Minibinder variants against an HTH hxlR-type domain-containing protein

The binder covers a patch of this HTH hxlR-type domain-containing protein where helices, strands and their connecting loops come together, presenting a mix of basic, polar and hydrophobic side chains. It is a 63-residue minibinder that meets this surface with its second and third helices and the loop between them.

Target sequence: MAKQEALRTSECPVARTVELIGERWCLMIIREAFDDVRRFSDFQKNLGLAKNILASRLKLLVEVGVLESCPASDGSAYKEYLLTERGRAVFPIVVAMRQWGERYLFEKGEIHSVLLDNTNGEPLPELAVYSARGERLDPADCHRQRVIAGNRADQASSILK

Starting binder: MRELSPDGRRILARVRELRAAYGRRFTDEEANAVFQAIDAEGFDLDDLEAEEIVAIMEFMKAN

All structures and binding changes here are computational predictions, and none has been checked by measurement. Each variant is made from the running best and compared with it.

The first variant is Asn32Asp/Met57His. Binder Asn32, in helix 2, rests against target Ala50 and hydrogen bonds to the backbone of target Lys51, while binder Met57, in helix 3, touches target Asn52. Our calculations indicate that the pair strongly favors complex formation, and it becomes the running best. Both new residues keep the old contacts, so these do not explain the gain. An acid may suit the nearby lysine, and histidine may be a better neighbor for a polar asparagine, but neither substitution is tested alone.

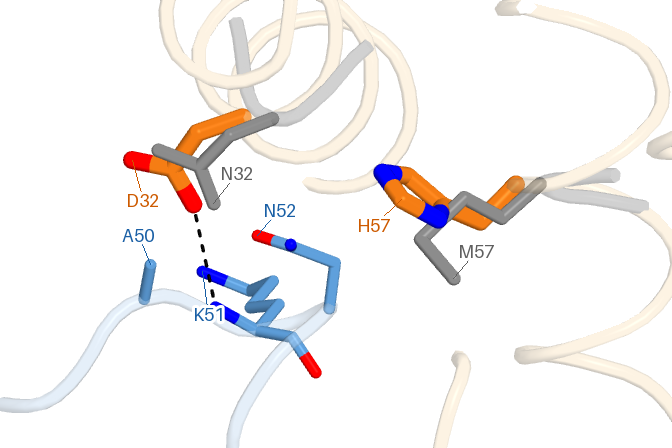
Asn32Asp/Met57His beside target Ala50, Lys51 and Asn52, with old side chains in gray, new ones in orange and target residues in blue. Here and below, any dashes link polar atoms that lie close in one sampled model; the text counts only contacts that most of the models share.

Asp47Gly/His57Met restores the methionine facing target Asn52 and changes a loop residue that touches target Ala77 and hydrogen bonds with target Tyr78 and Lys79. Introduce the two and what you get is a large decline in predicted binding. Gly47 hardly reaches those residues. Binder Asp44 and Asp46 pick up contacts with Tyr78, and Asp46 loses its salt bridge to target Arg39. Glycine may leave the loop too flexible and poorly packed, though the methionine could share the blame.

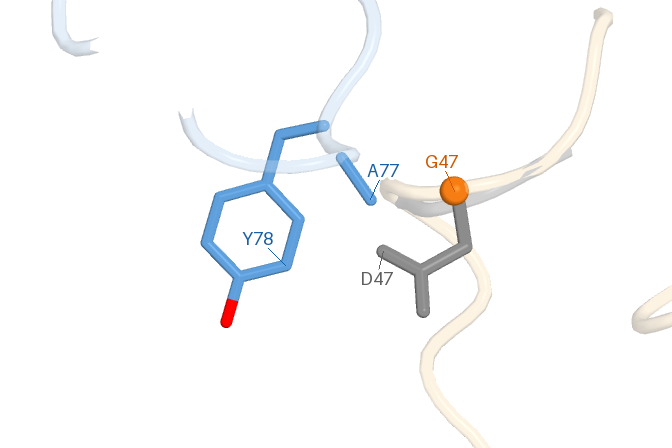
Asp47Gly beside target Ala77 and Tyr78.

Phe35Gln/Gln36Glu alters helix 2, where Phe35 lies against target Lys51 and Gln36 only grazes it. Predicted binding after this change: greatly reduced, tentatively. The variant cannot be placed reliably on the target, so its contacts are unknown. One plausible cause is the loss of an aromatic ring against the hydrocarbon part of the lysine side chain.

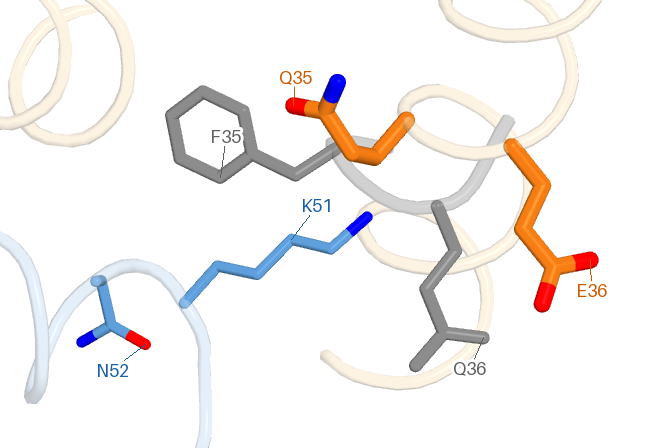
Phe35Gln/Gln36Glu near target Lys51 and Asn52.

Ala50Pro/Glu51Asp changes the start of helix 3. Binder Ala50 nestles among target Ala55, Leu58, Lys59 and Tyr81, with its backbone hydrogen bonded to the tyrosine, and binder Glu51 leans on Lys59. Compared with the running best, the pair produces much looser predicted binding. Asp51 still touches Lys59, but Pro50 loses both the Ala55 contact and the hydrogen bond. Proline has no backbone NH and adds a rigid ring, which may suit this snug site poorly, although its effect is not separated from that of Asp51.

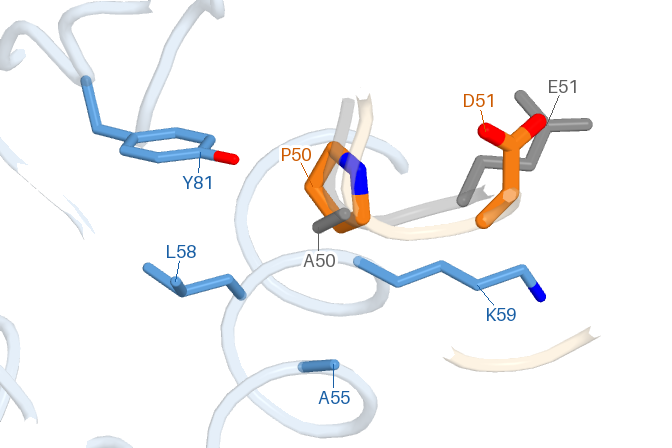
Ala50Pro/Glu51Asp among target Ala55, Leu58, Lys59 and Tyr81.

Asp46Thr replaces a loop residue that forms a salt bridge with target Arg39 and hydrogen bonds to the target's Ser41 side chain and Phe40 and Ser41 backbone. Its own backbone also pairs with that of target Lys79. The calculations indicate that this substitution strongly disfavors complex formation. No dependable bound arrangement emerges. The likely reason is that a neutral, branched threonine cannot stand in for a carboxylate that accepts several hydrogen bonds at once.

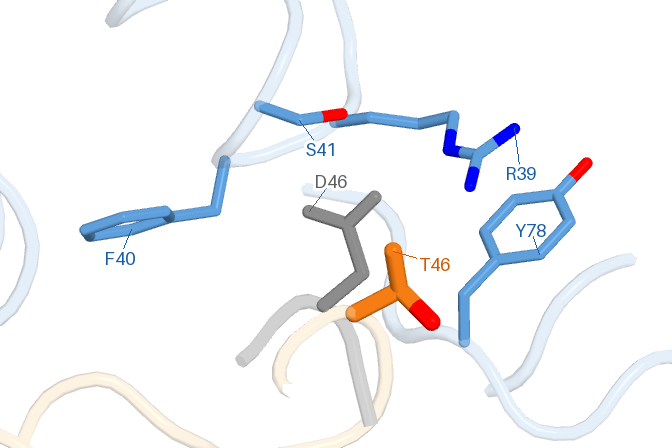
Asp46Thr, laid onto the earlier design's pose, with target Arg39, Phe40, Ser41 and Tyr78.

Glu49Ser lies further along the loop, where the glutamate hydrogen bonds to target Ser69 and rests against target Lys79. Make this substitution and the result is a steep decline in modelled binding. Ser49 loses the hydrogen bond and only brushes target Lys79 and Tyr81. Serine is probably too short to reach across to the target's strands, and it also removes a negative charge beside a lysine.

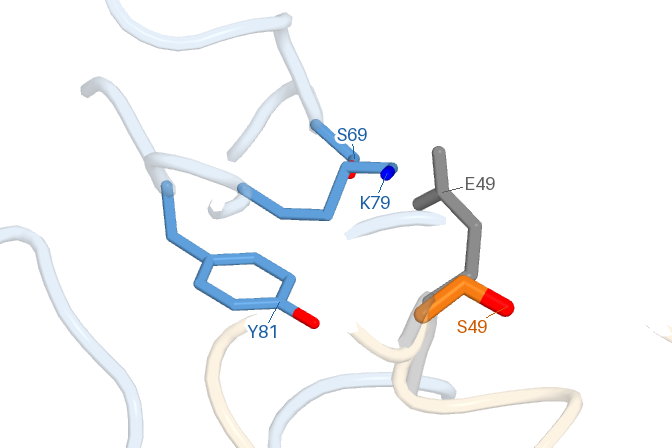
Glu49Ser with target Ser69, Lys79 and Tyr81.

Glu51Asp/His57Met changes the helix 3 residues that touch target Lys59 and Asn52, respectively. Expected binding after the pair: reduced, tentatively. Both contacts persist, while binder Phe35 no longer lies against target Lys51. The shorter acid, the less polar residue at 57 or both could be responsible, and the local contacts do not settle which.

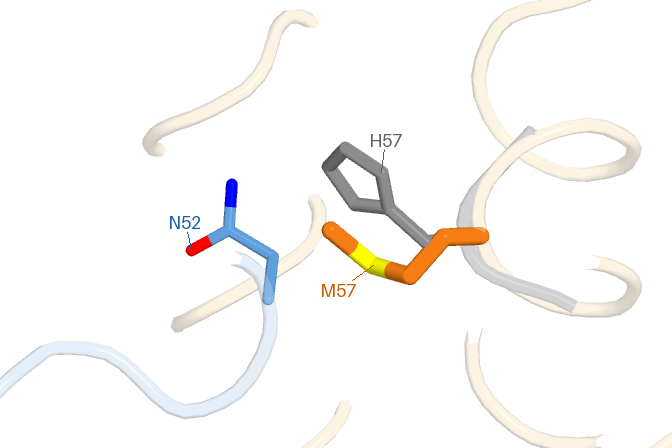
His57Met beside target Asn52.

Asp32Glu/Leu45Glu/Asp47Glu places glutamates in helix 2 and the loop. Beforehand, Asp32 contacts target Ala50 and Lys51, Leu45 sits against target Phe40 and Lys51, and Asp47 meets target Ala77, Tyr78 and Lys79. Set against the running best, the variant gives far looser computed binding. Glu45 and binder Asp39 form salt bridges with Lys51, but position 45 loses touch with Phe40, position 47 loses its hydrogen bonds, and binder Asp46 separates from target Arg39. The new charge pairs apparently do not make up for the lost packing and hydrogen bonds, though no single substitution can be blamed.

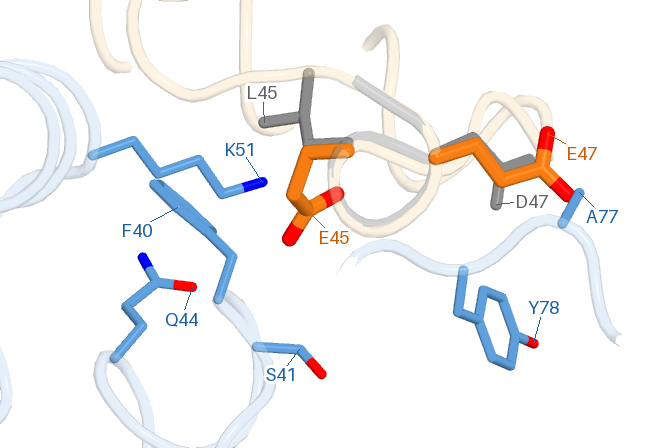
Leu45Glu and Asp47Glu with target Phe40, Ser41, Gln44, Lys51, Ala77 and Tyr78.

Asp46Thr/Asp47Glu/Ile53Leu changes the two loop aspartates that bond around target Ser41 and Tyr78, together with binder Ile53 in helix 3, which contacts target Phe40 and Ala55. By our calculations, the combination strongly disfavors complex formation. The model finds no trustworthy placement for the binder. Asp46Thr has that effect by itself, so this variant says little about the other two substitutions.

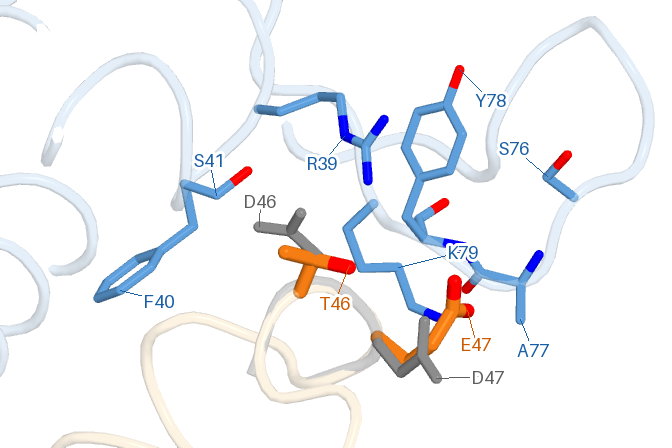
Asp46Thr and Asp47Glu, laid onto the earlier design's pose, with target Arg39 to Ser41 and Ser76 to Lys79.

Asp39Glu lengthens a helix 2 side chain that has no consistent contact with the target in the running best. Introduce it and what you get is an improvement in predicted binding, so it joins Asp32 and His57 in the running best. Glu39 lies against target Lys51 and forms a salt bridge with it. Aspartate makes that bridge in some designs, including the starting one, and the extra methylene probably lets the carboxylate reach the lysine more easily.

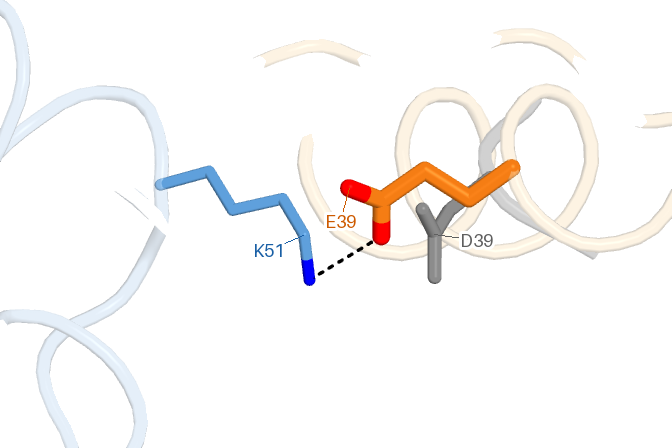
Asp39Glu beside target Lys51.

Phe35Asp/Ala50Phe/Ile53Met replaces the binder's ring against target Lys51, its alanine among target Ala55, Leu58, Lys59 and Tyr81, and its isoleucine against target Phe40 and Ala55. Modelled binding after these substitutions: sharply reduced, tentatively. No reliable complex is obtained. Crowding at binder position 50 and lost hydrophobic contact at 35 are both plausible causes, but the three effects cannot be separated.

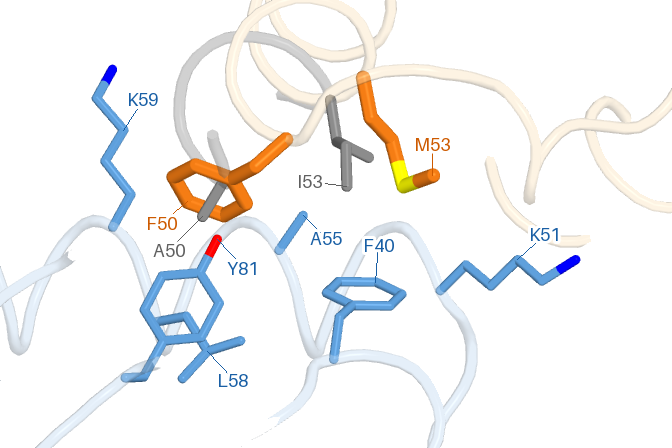
Ala50Phe and Ile53Met with target Phe40, Lys51, Ala55, Leu58, Lys59 and Tyr81.

Phe35Gln, now on its own, exchanges the ring that lies against target Lys51 for an amide. Relative to the running best, it produces much looser predicted binding. Gln35 scarcely reaches the lysine, binder Asp32 loses its contacts with target Ala50 and the Lys51 backbone, and binder Glu39 no longer packs against Lys51. The phenylalanine therefore seems to hold this whole stretch of helix 2 against the target.

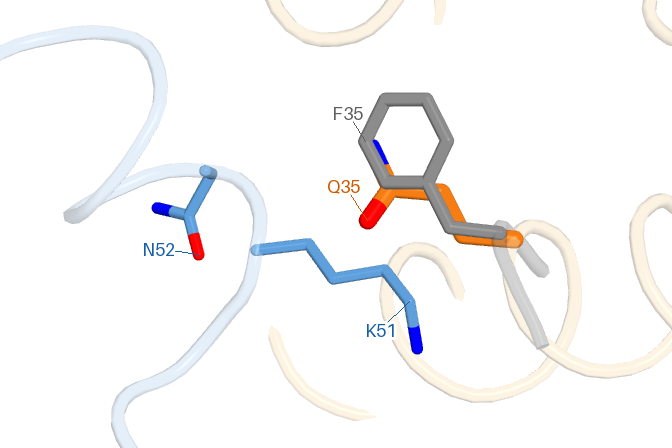
Phe35Gln near target Lys51 and Asn52.

Asp28Gln/Asp47Val/His57Asp spans both helices and the loop. In the running best, Asp28 in helix 2 grazes target Asn52, His57 rests against the same residue, and Asp47 makes only a hydrogen bond from its backbone to target Lys79. Our calculations indicate that the trio favors complex formation, and all three are carried forward. Asn52 now hydrogen bonds with both Asp57 and the backbone of Gln28, while Val47 lies against target Ala77 and Tyr78. Either the polar bonds or the nonpolar packing could account for the gain. Binder Asp46 gains contact with Tyr78 and loses its salt bridge to target Arg39, which suggests that this bridge is dispensable.

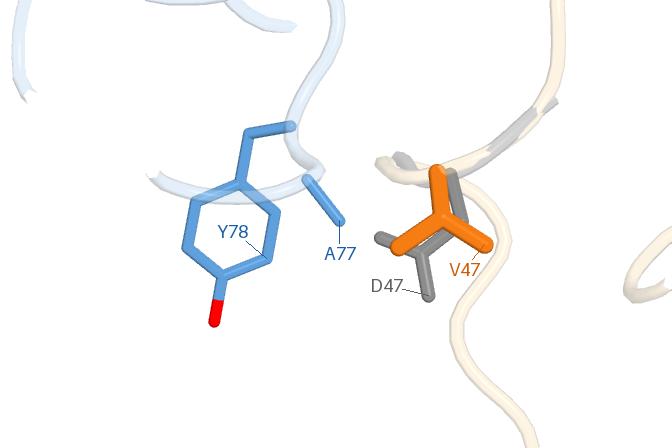
Asp47Val beside target Ala77 and Tyr78.

Gln28Glu/Asp57Leu changes both binder residues that hydrogen bond with target Asn52. Put the pair in and the result is a decline in computed binding. Glu28 touches Asn52 and hydrogen bonds to it, whereas Leu57 can only lie against it. A preference for a polar residue at 57 would fit this result and those with methionine, though that position is never changed alone.

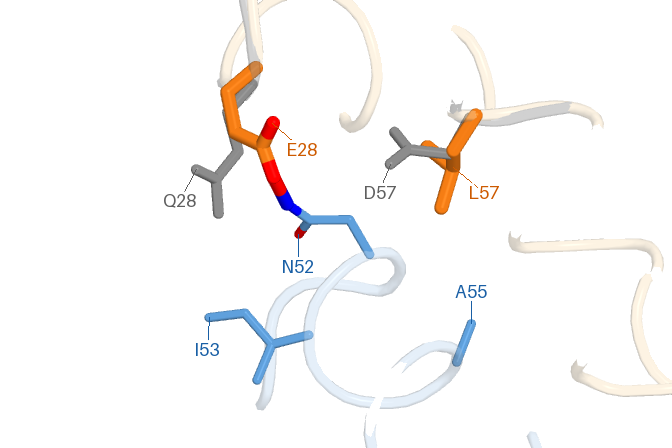
Gln28Glu/Asp57Leu with target Asn52, Ile53 and Ala55.

Ile53Trp enlarges the binder side chain that sits against target Phe40 and Ala55. Predicted binding after the substitution: heavily reduced, tentatively. The binder has no well-defined position on the target. The indole is probably too bulky for the space that isoleucine fills.

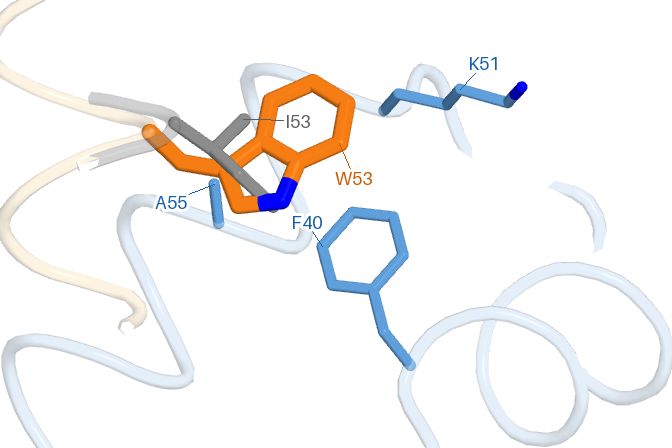
Ile53Trp with target Phe40, Lys51 and Ala55.

Ala50Arg puts a long, charged side chain where the binder's alanine meets target Ala55, Leu58, Lys59 and Tyr81. Compared with the running best, it produces far looser modelled binding. The binder docks differently, with Arg50 against target Phe40 instead. Arginine probably cannot fit the original site, where it would also bring a positive charge close to Lys59.

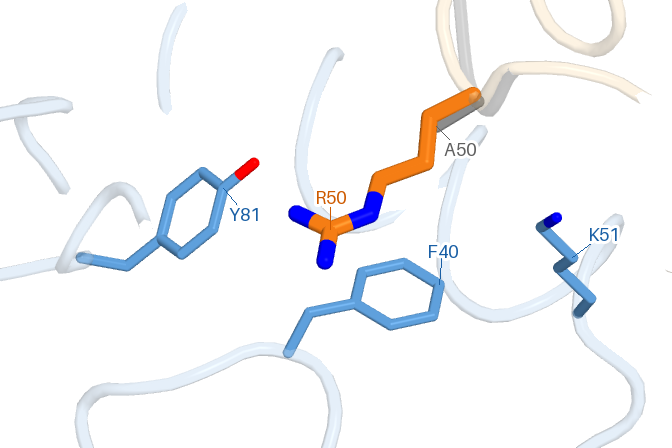
Ala50Arg, with the old binder laid onto the new pose, near target Phe40, Lys51 and Tyr81.

The best design overall carries Asp28Gln/Asn32Asp/Asp39Glu/Asp47Val/Met57Asp relative to the start. It is predicted to bind far better than the starting binder, and its interface is modelled with confidence.

Final binder: MRELSPDGRRILARVRELRAAYGRRFTQEEADAVFQAIEAEGFDLDVLEAEEIVAIDEFMKAN

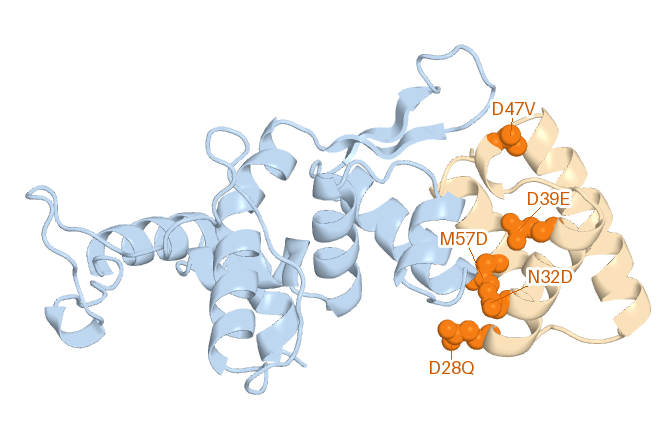
The whole final complex, with the target in pale blue, the binder in pale orange and the side chains that differ from the start as orange spheres.

Against this target, the predictions favor acidic side chains arranged around closely fitted hydrophobic ones. In binder helix 2, they favor aromatic Phe35 against target Lys51 and a glutamate at 39 long enough to pair with that lysine. In the binder loop, they favor Asp46 for its hydrogen bonds at target Phe40 and Ser41, and Glu49 for its reach to target Ser69 and Lys79. In binder helix 3, they favor a small Ala50 beside target Tyr81 and a medium-sized aliphatic Ile53 against target Phe40. Single substitutions support each of these choices.

Support is weaker for binder Gln28, Asp32, Leu45, Val47, Glu51 and a polar residue at 57 facing target Asn52, because it comes only from combined changes. The predictions argue against bulky residues at binder positions 50 and 53, a polar replacement for Phe35, and short neutral residues in place of Asp46 or Glu49. With less certainty, they also disfavor proline at 50, glycine at 47 and trading the packing of Leu45 for another salt bridge.